User: What is the target, and where does the binder sit?

Model: It is a DUF3224 domain-containing protein from Actinophytocola sp., possibly just one domain of it. The site lies almost entirely on beta strands and mixes hydrophobic and charged side chains. These structures and outcomes come from a prediction model and may not match real binding.

User: The target sequence is: MSTKLVASGTFEIGEWDEEVFDDGAGARLGRTRLTKTFAGDLEATSVVHMLAVSVPVDGDLQGVAYVAVERVTGTLGGRTGGFVLTHVAGEAHGMKVAVVPGSGTGDLRGITGECTLVRHANGSHTYAFDYAY

The starting nanobody is: EVQLVESGGGTVQPGGSLRLSCEVSGTFSRIDIMGWDRQAPGKQRELVATIDRDGSTNYADSVKGRFAISRDKDKNTVYLEMNNLKPEDTAVYYCDVRLSFGGLPFDGRSWGQGTQVTVSS

This is the structural model for those sequences.
């Protein structure tokens, strides 16, 4: 039985480079490259590449779905290396953020897991990561 | 690419007035907060004023009662009315927007190139 591990902390979003690539009827499609800095049990940085869908609501745009890949590099629980997360999110599906099996490097080889990301009302961001080797 | 186009800066005498504007385009994310920062020579950038989607405003103490922020929802434009200007208001003023993507844990922040405001006798 694999040992189940937990990590938690905060993250900050840094760079945000978004671009509209399809401004068709009913929805706007875009891509974003963004960076994160993680603190707490995960001390790391990441780059996210996202494809996203926004729809007009009340004369304003509302993001309703995205998919992404995220390369994380840093230290998790004293182990240094990297791994890749996938994101799939939408109102109909909820949000799924998981480690790509086989993506771990360095001391993080063999990592698996799922991550919960939360943006709080005060603008802060937290994560909870359930992982194993 | 998100575009933020500032205008309305210039040189005025103490006690004078200026109106800054910033038009935002090129986003697929929702614009949650629009606002203005400023940076004087040799100083750190500071928040001047913000306005959120419901019209709630926030001001730095140093500008309360003299500056007024507003927005035009139809044009994605934010304005800063600056009255009773003082030499300490001399700075580059940056349009500052906060973007969000629904209820998902992503938000972004973009700044304009800045517009110079100079208050001198």
């Amino acid at each position: 039985m694999s040992t189940k591990l937990v990590a938690s902390g905060t993250f900050e979003i840094g760079e945000w480079d978004e671009e509209v690539f399809d401004d068709g009827a009913g929805a706007r499609l875009g891509r974003t490259r963004l960076t994160k800095t993680f603190a707490g049990d995960l001390e790391a940085t990441s780059v996210v590449h996202m494809l996203a869908v926004s729809v007009p609501v009340d004369g304003d745009l509302q993001g309703v779905a995205y998919v992404a890949v995220e390369r994380v590099t840093g230290t998790l629980g004293g182990r240094t290396g990297g791994f890749v997360l996938t994101h799939v999110a939408g109102e109909a599906h909820g949000m799924k953020v998981a480690v790509v099996p086989g993506s771990g490097t360095g001391d993080l080889r063999g990592i698996t897991g799922e991550c919960t990301l939360v943006r709080h009302a005060n603008g802060s961001h937290t994560y909870a990561f359930d992982y194993a080797y | 690419e998100v575009q933020l186009v500032e205008s309305g800066g210039g040189t005025v005498q103490p006690g004078g007035s200026l109106r800054l504007s910033c038009e935002v385009s090129g986003t697929f994310s929702r614009i949650d907060i629009m606002g203005w920062d400023r940076q004087a020579p040799g100083k750190q950038r500071e928040l001047v004023a913000t306005i959120d989607r419901d019209g709630s405003t926030n001001y730095a103490d140093s500008v309360k009662g003299r500056f007024a922020i507003s927005r035009d929802k139809d044009k994605n434009t934010v304005y800063l009315e600056m009255n009773n200007l003082k030499p300490e208001d001399t700075a580059v003023y940056y349009c500052d927007v906060r973007l969000s993507f629904g209820g998902l844990p992503f938000d972004g922040r973009s700044w304009g190139q800045g517009t110079q405001v100079t208050v001198s006798s």

Model: Numbering is sequential along each chain, without an antibody scheme. Substitutions are always in the binder, and each design is compared with the reference, the best so far.

User: Binder Gly26 in CDR1 grazes target Glu18 and Val20, while Leu104 in CDR3 rests on target Tyr66 and Ala89. Which way does predicted affinity move with G26L and L104F?

Model: Sharply upward, and this becomes the reference. Leu26 lies against target Val20, Asp23 and Arg28, while Phe104 adds Val64 to its partners. Both probably bury more nonpolar surface, though their contributions cannot be separated.

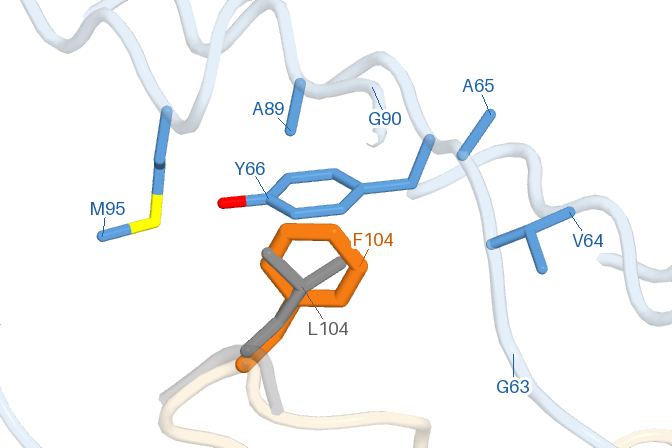
L104F near target Val64, Tyr66 and Ala89, with the old side chain gray, the new one orange and target residues blue. Here and below, any dashes link polar atoms that lie close in one sampled model; only those that persist from model to model count as bonds in the text.

User: Binder Arg53 in CDR2 forms a salt bridge with target Asp60, and Pro105 in CDR3 touches target Met95, Leu117 and Arg119. Do R53Y and P105I strengthen or weaken the modelled complex?

Model: They weaken it greatly, so the reference stands. Tyr53 hydrogen-bonds to Asp60, and Ile105 also reaches target Phe11, Val118 and His125. Losing the charge pair or proline's rigidity may outweigh those additions.

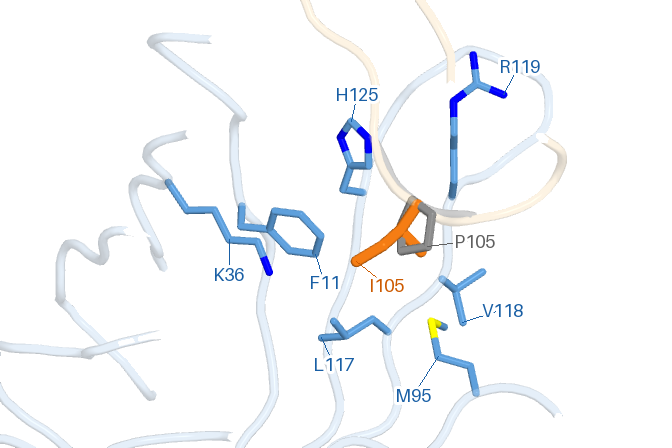
P105I beside target Phe11, Met95, Leu117 and His125.

User: Binder Ser29 in CDR1 hydrogen-bonds to target Glu18, and Leu99 in CDR3 only brushes target Trp16 and Glu18. What is the predicted verdict on S29L with L99R?

Model: Favourable; binding goes up, and both are carried into the new reference. Leu29 gives up the hydrogen bonds to lean on Trp16, while Arg99 forms a salt bridge with Glu18. Plausibly, the ring and the acid each gain a suitable partner.

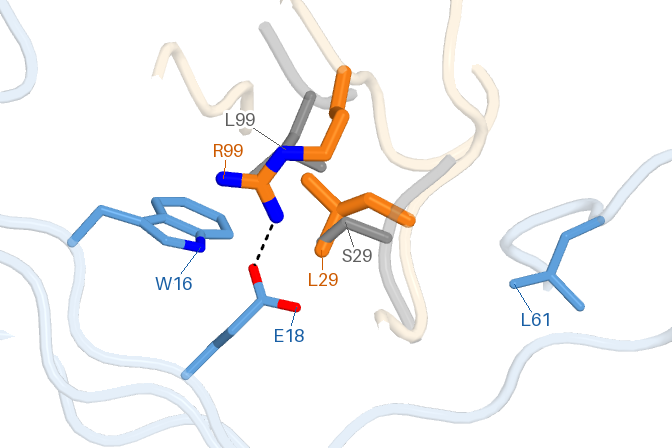
S29L and L99R with target Trp16 and Glu18.

User: Binder Phe101 in CDR3 nestles among target Met50, Ala52, Val53, Gly63, Ala65 and Tyr66. Suppose F101W is present. Is this predicted to be a poorer binder?

Model: Yes, a much poorer one, and it is dropped. Trp101 gains a hydrogen bond to target Ser54 but loses Met50 and Val53, while binder Thr27 and Phe28 loosen their hold on target Glu18. The larger ring seems to fit badly and disturb CDR1.

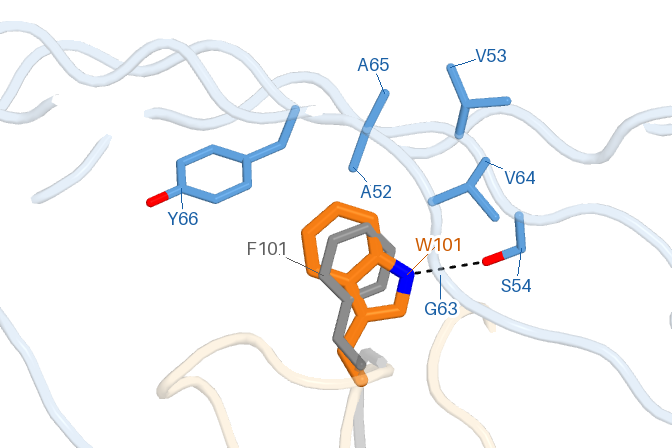
F101W among target Ala52, Ser54, Ala65 and Tyr66.

User: Binder Thr27 hydrogen-bonds to target Glu18 and, through backbone, Arg28. Binder Phe106 contacts target Trp16, Leu34, Met50 and Tyr66. For T27W with F106D, indicate the direction of any predicted change in binding.

Model: Steeply downward, so neither is kept. Trp27 rests on Glu18 and Val20 without the Glu18 hydrogen bond. Asp106 hydrogen-bonds to Tyr66 but loses Leu34 and Met50. Placing a charge in that hydrophobic patch is probably costly, though either substitution could be responsible.

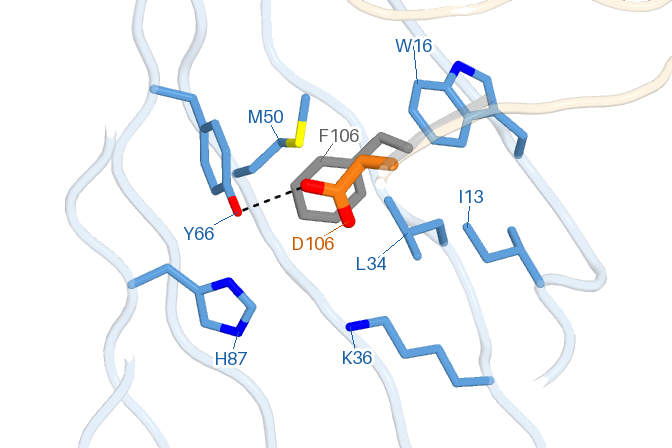
F106D near target Trp16, Leu34, Met50 and Tyr66.

User: Binder Phe28 spans target Glu18, Val20, Arg28, Gly30, Arg31, Thr32 and Ala52, and Phe104 covers target Val64, Tyr66 and Ala89. What is the expected affinity change for F28L with F104L?

Model: A large decrease, leaving the reference unchanged. Leu28 makes backbone hydrogen bonds to target Glu18 and Ser54, but its packing shrinks to Arg28, Gly30 and Ala52. Leu104 retains only Tyr66. Leucine likely covers these surfaces less well than a flat ring.

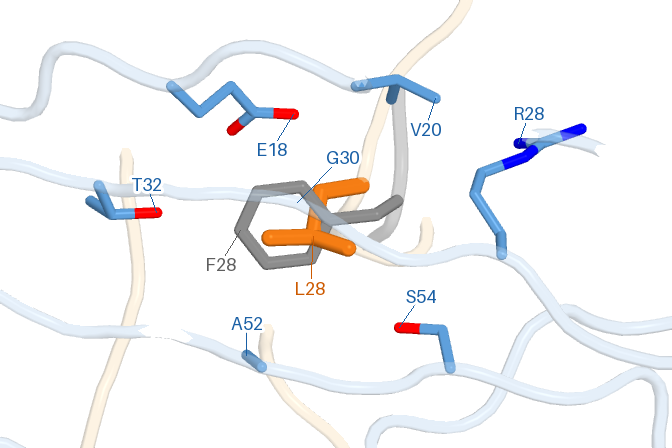
F28L with target Glu18, Val20, Arg28, Gly30 and Ala52.

User: Binder Arg30 lies against target Asp60 and Leu61, and Pro105 against target Met95, Leu117 and Arg119. Where does predicted affinity go with R30I and P105K?

Model: Far downward, and the design is discarded. The model cannot place the binder reliably, so new contacts are unknown. Lysine beside hydrophobic residues and Arg119 may be unwelcome, as may removing a positive charge near Asp60.

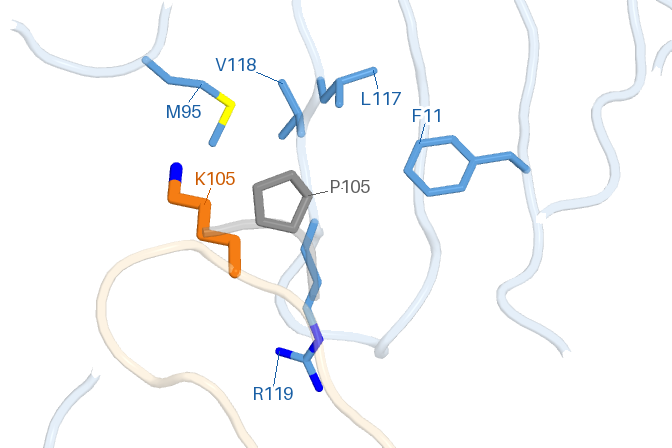
P105K near target Met95, Leu117 and Arg119.

User: Binder Ser100 in CDR3 skims target Arg119, which Pro105 touches along with Met95 and Leu117. Do S100R and P105Q make the modelled complex stronger or weaker?

Model: Much weaker, so the reference holds. Arg100 brings its positive charge close to Arg119. Gln105 loses Met95 and Arg119, while touching target Phe11 and hydrogen-bonding to Tyr66 and His125. Repulsion may contribute, as may a more flexible loop without proline.

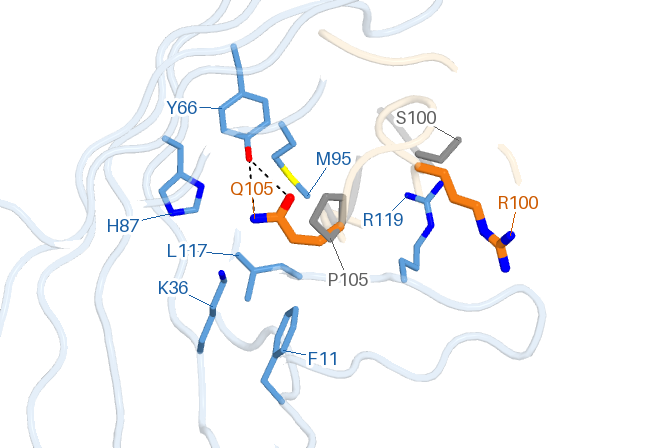
P105Q and S100R with target Phe11, Tyr66, Leu117 and Arg119.

User: Binder Gly108 in CDR3 has only glancing contact with target Trp16. What verdict does the model give G108T?

Model: Favourable; predicted binding rises, making this the reference. Thr108 settles against Trp16, with no other contacts changing. A small branched side chain probably fills empty space by the ring and may steady the loop.

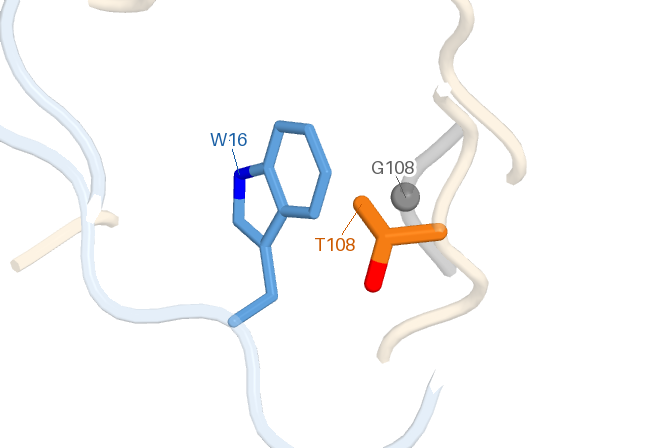
G108T beside target Trp16.

User: Binder Arg99 has its salt bridge to target Glu18. Would R99S make a poorer binder in the prediction?

Model: Yes, a poorer one, so arginine stays. Ser99 has no lasting contact with the target, and new packing by binder Phe28, Arg30 and Pro105 does not compensate. Since this substitution comes alone, it supports a real role for the charge pair within the model.

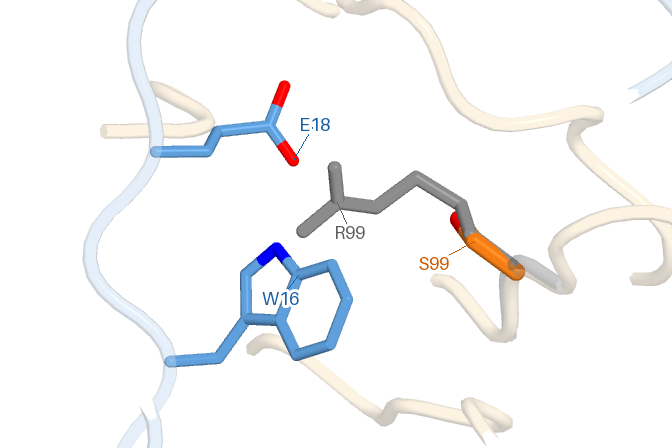
R99S near target Trp16 and Glu18.

User: Binder Leu29 leans on target Trp16, while Asp107 in CDR3 forms a salt bridge with target Arg119 and a hydrogen bond with His125. In which direction, if any, does computed binding change with L29K and D107T?

Model: It deteriorates severely, and neither is retained. No dependable binding arrangement emerges to explain why. Threonine cannot supply the salt bridge, and lysine may suit Trp16 less well than leucine here.

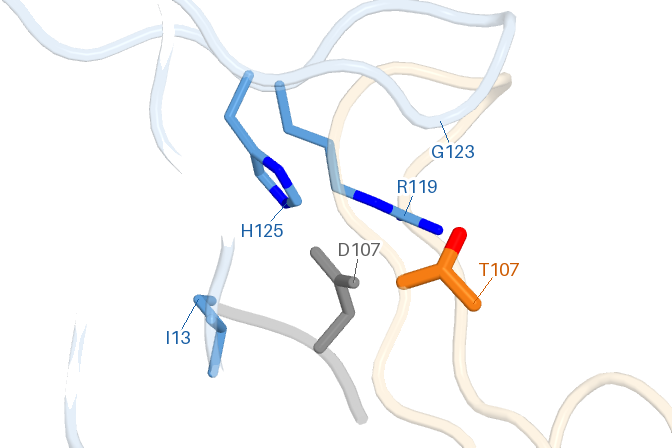
D107T, laid onto the earlier design's pose, near target Arg119 and His125.

User: Binder Gly102 in CDR3 barely reaches target Gln62 and Gly63, and Asp107 holds target Arg119 and His125. What affinity change is expected for G102I with D107N?

Model: A decrease, so the reference remains. Ile102 touches Gln62 and forms a backbone hydrogen bond with Gly63. Asn107 keeps the His125 hydrogen bond but loses Arg119. The missing charge is a plausible cause, though replacing glycine could also strain the loop.

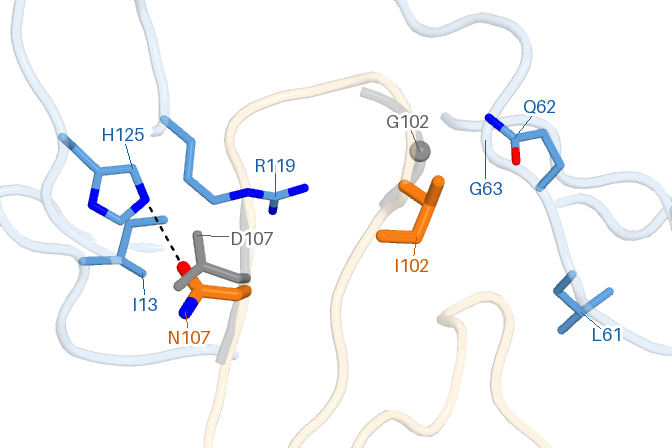
D107N and G102I with target Gln62, Gly63, Arg119 and His125.

User: Binder Ser100 makes only slight contact with target Arg119. Which direction does predicted affinity move with S100D?

Model: Essentially nowhere, and serine stays. Asp100 does form a salt bridge with Arg119. Binder Asp107 already pairs with that arginine, so another acid may gain too little to repay the cost of shedding water.

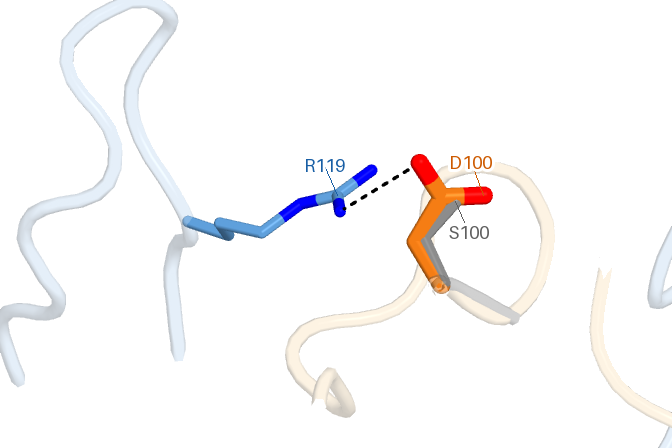
S100D beside target Arg119.

User: Binder Thr27 hydrogen-bonds to target Glu18 and Arg28, and Phe28 spreads across the target from Glu18 and Val20 to Thr32 and Ala52. Do T27S and F28M strengthen or weaken the predicted complex?

Model: They weaken it greatly and are set aside. The binder's placement becomes too uncertain to read contacts. Serine lacks threonine's branching and methionine is more flexible than phenylalanine, so CDR1 may lose its fitted shape.

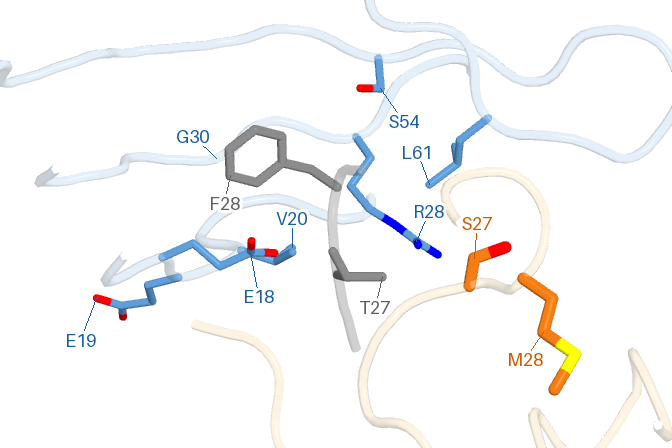
F28M and T27S, laid onto the earlier design's pose, near target Glu18, Val20 and Arg28.

User: Binder Leu29 and Phe106 both touch target Trp16, and Phe106 also meets Leu34, Met50 and Tyr66. What is the predicted verdict on L29I with F106W?

Model: Unfavourable; binding goes down, and the reference is kept. Ile29 still touches Trp16. Trp106 adds target Ile13, Lys36, His87 and Leu117 and hydrogen-bonds to Tyr66, but both it and binder Phe101 lose Met50. Crowding is possible, though the contacts do not clearly explain the decline.

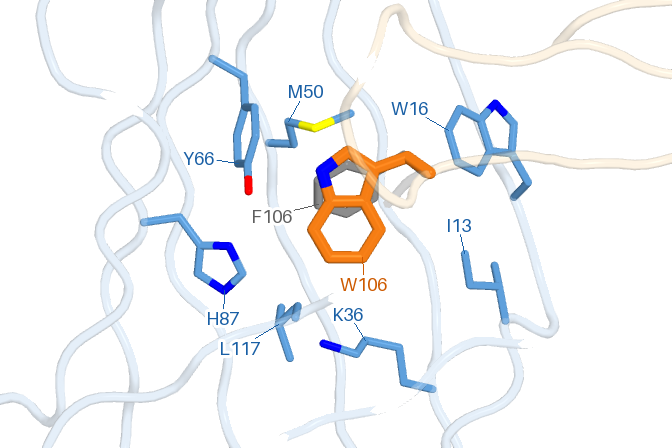
F106W among target Ile13, Trp16, Lys36, Tyr66 and His87.

User: Binder Thr27 hydrogen-bonds to target Glu18 and Arg28, and Phe101 sits among target Met50, Ala52, Val53, Gly63, Ala65 and Tyr66. Suppose T27A and F101W are present. Does the modelled binder become poorer?

Model: Yes, far poorer, so it is not kept. Ala27 retains only the backbone bond to Arg28. Trp101 again hydrogen-bonds to target Ser54 and loses Met50. F101W alone already causes a large predicted drop, so alanine's share is unclear.

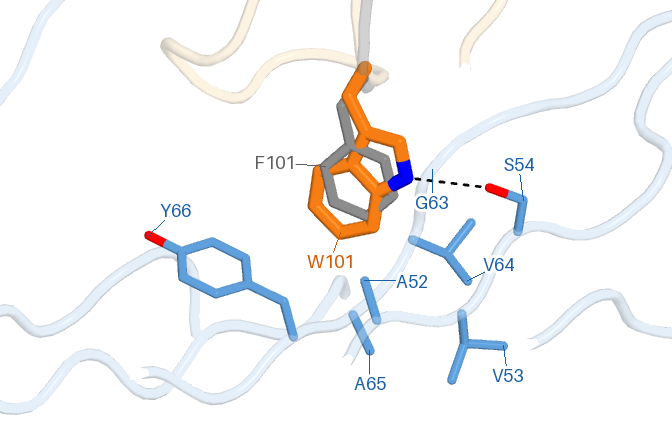
F101W near target Ala52, Val53, Ser54 and Tyr66.

User: Which design is best overall?

Model: The one carrying G26L, S29L, L99R, L104F and G108T. It is predicted to bind far better than the start, with a confidently modelled interface.

Its sequence is: EVQLVESGGGTVQPGGSLRLSCEVSLTFLRIDIMGWDRQAPGKQRELVATIDRDGSTNYADSVKGRFAISRDKDKNTVYLEMNNLKPEDTAVYYCDVRRSFGGFPFDTRSWGQGTQVTVSS

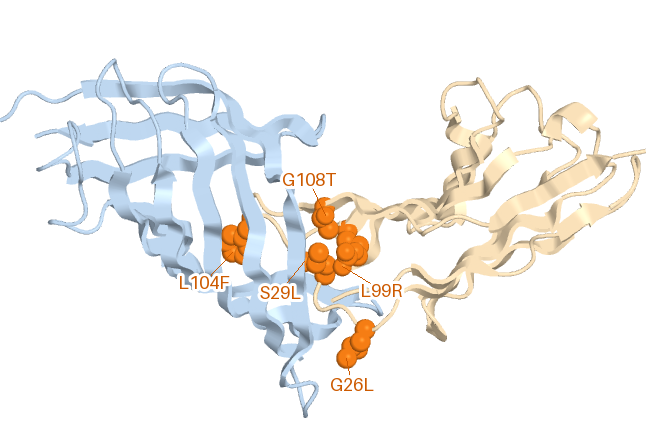
The whole final complex, with the target pale blue, the binder pale orange and side chains that differ from the start as orange spheres.

User: What does this target want from a binder?

Model: The predictions favor phenylalanines on its strands: binder Phe28 over target Val20, Gly30 and Ala52, and Phe101, Phe104 and Phe106 around target Tyr66. They also favor binder Leu26 against target Val20, Leu29 and Thr108 against Trp16, and Pro105 beside Met95 and Leu117.

The preferred polar pairings are binder Arg99 and Thr27 with target Glu18, binder Asp107 with target Arg119 and His125, and binder Arg53 with target Asp60. The evidence is clearest for Arg99, Phe101 and Thr108, where substitutions come alone; the other preferences rest on pairs.

The predictions argue against enlarging Phe101 or Phe106 to tryptophan, replacing Phe28 or Pro105, putting charges in hydrophobic patches, removing established salt bridges, or bringing positive charge near target Arg119. Extra contacts, even a new salt bridge, do not guarantee better predicted binding.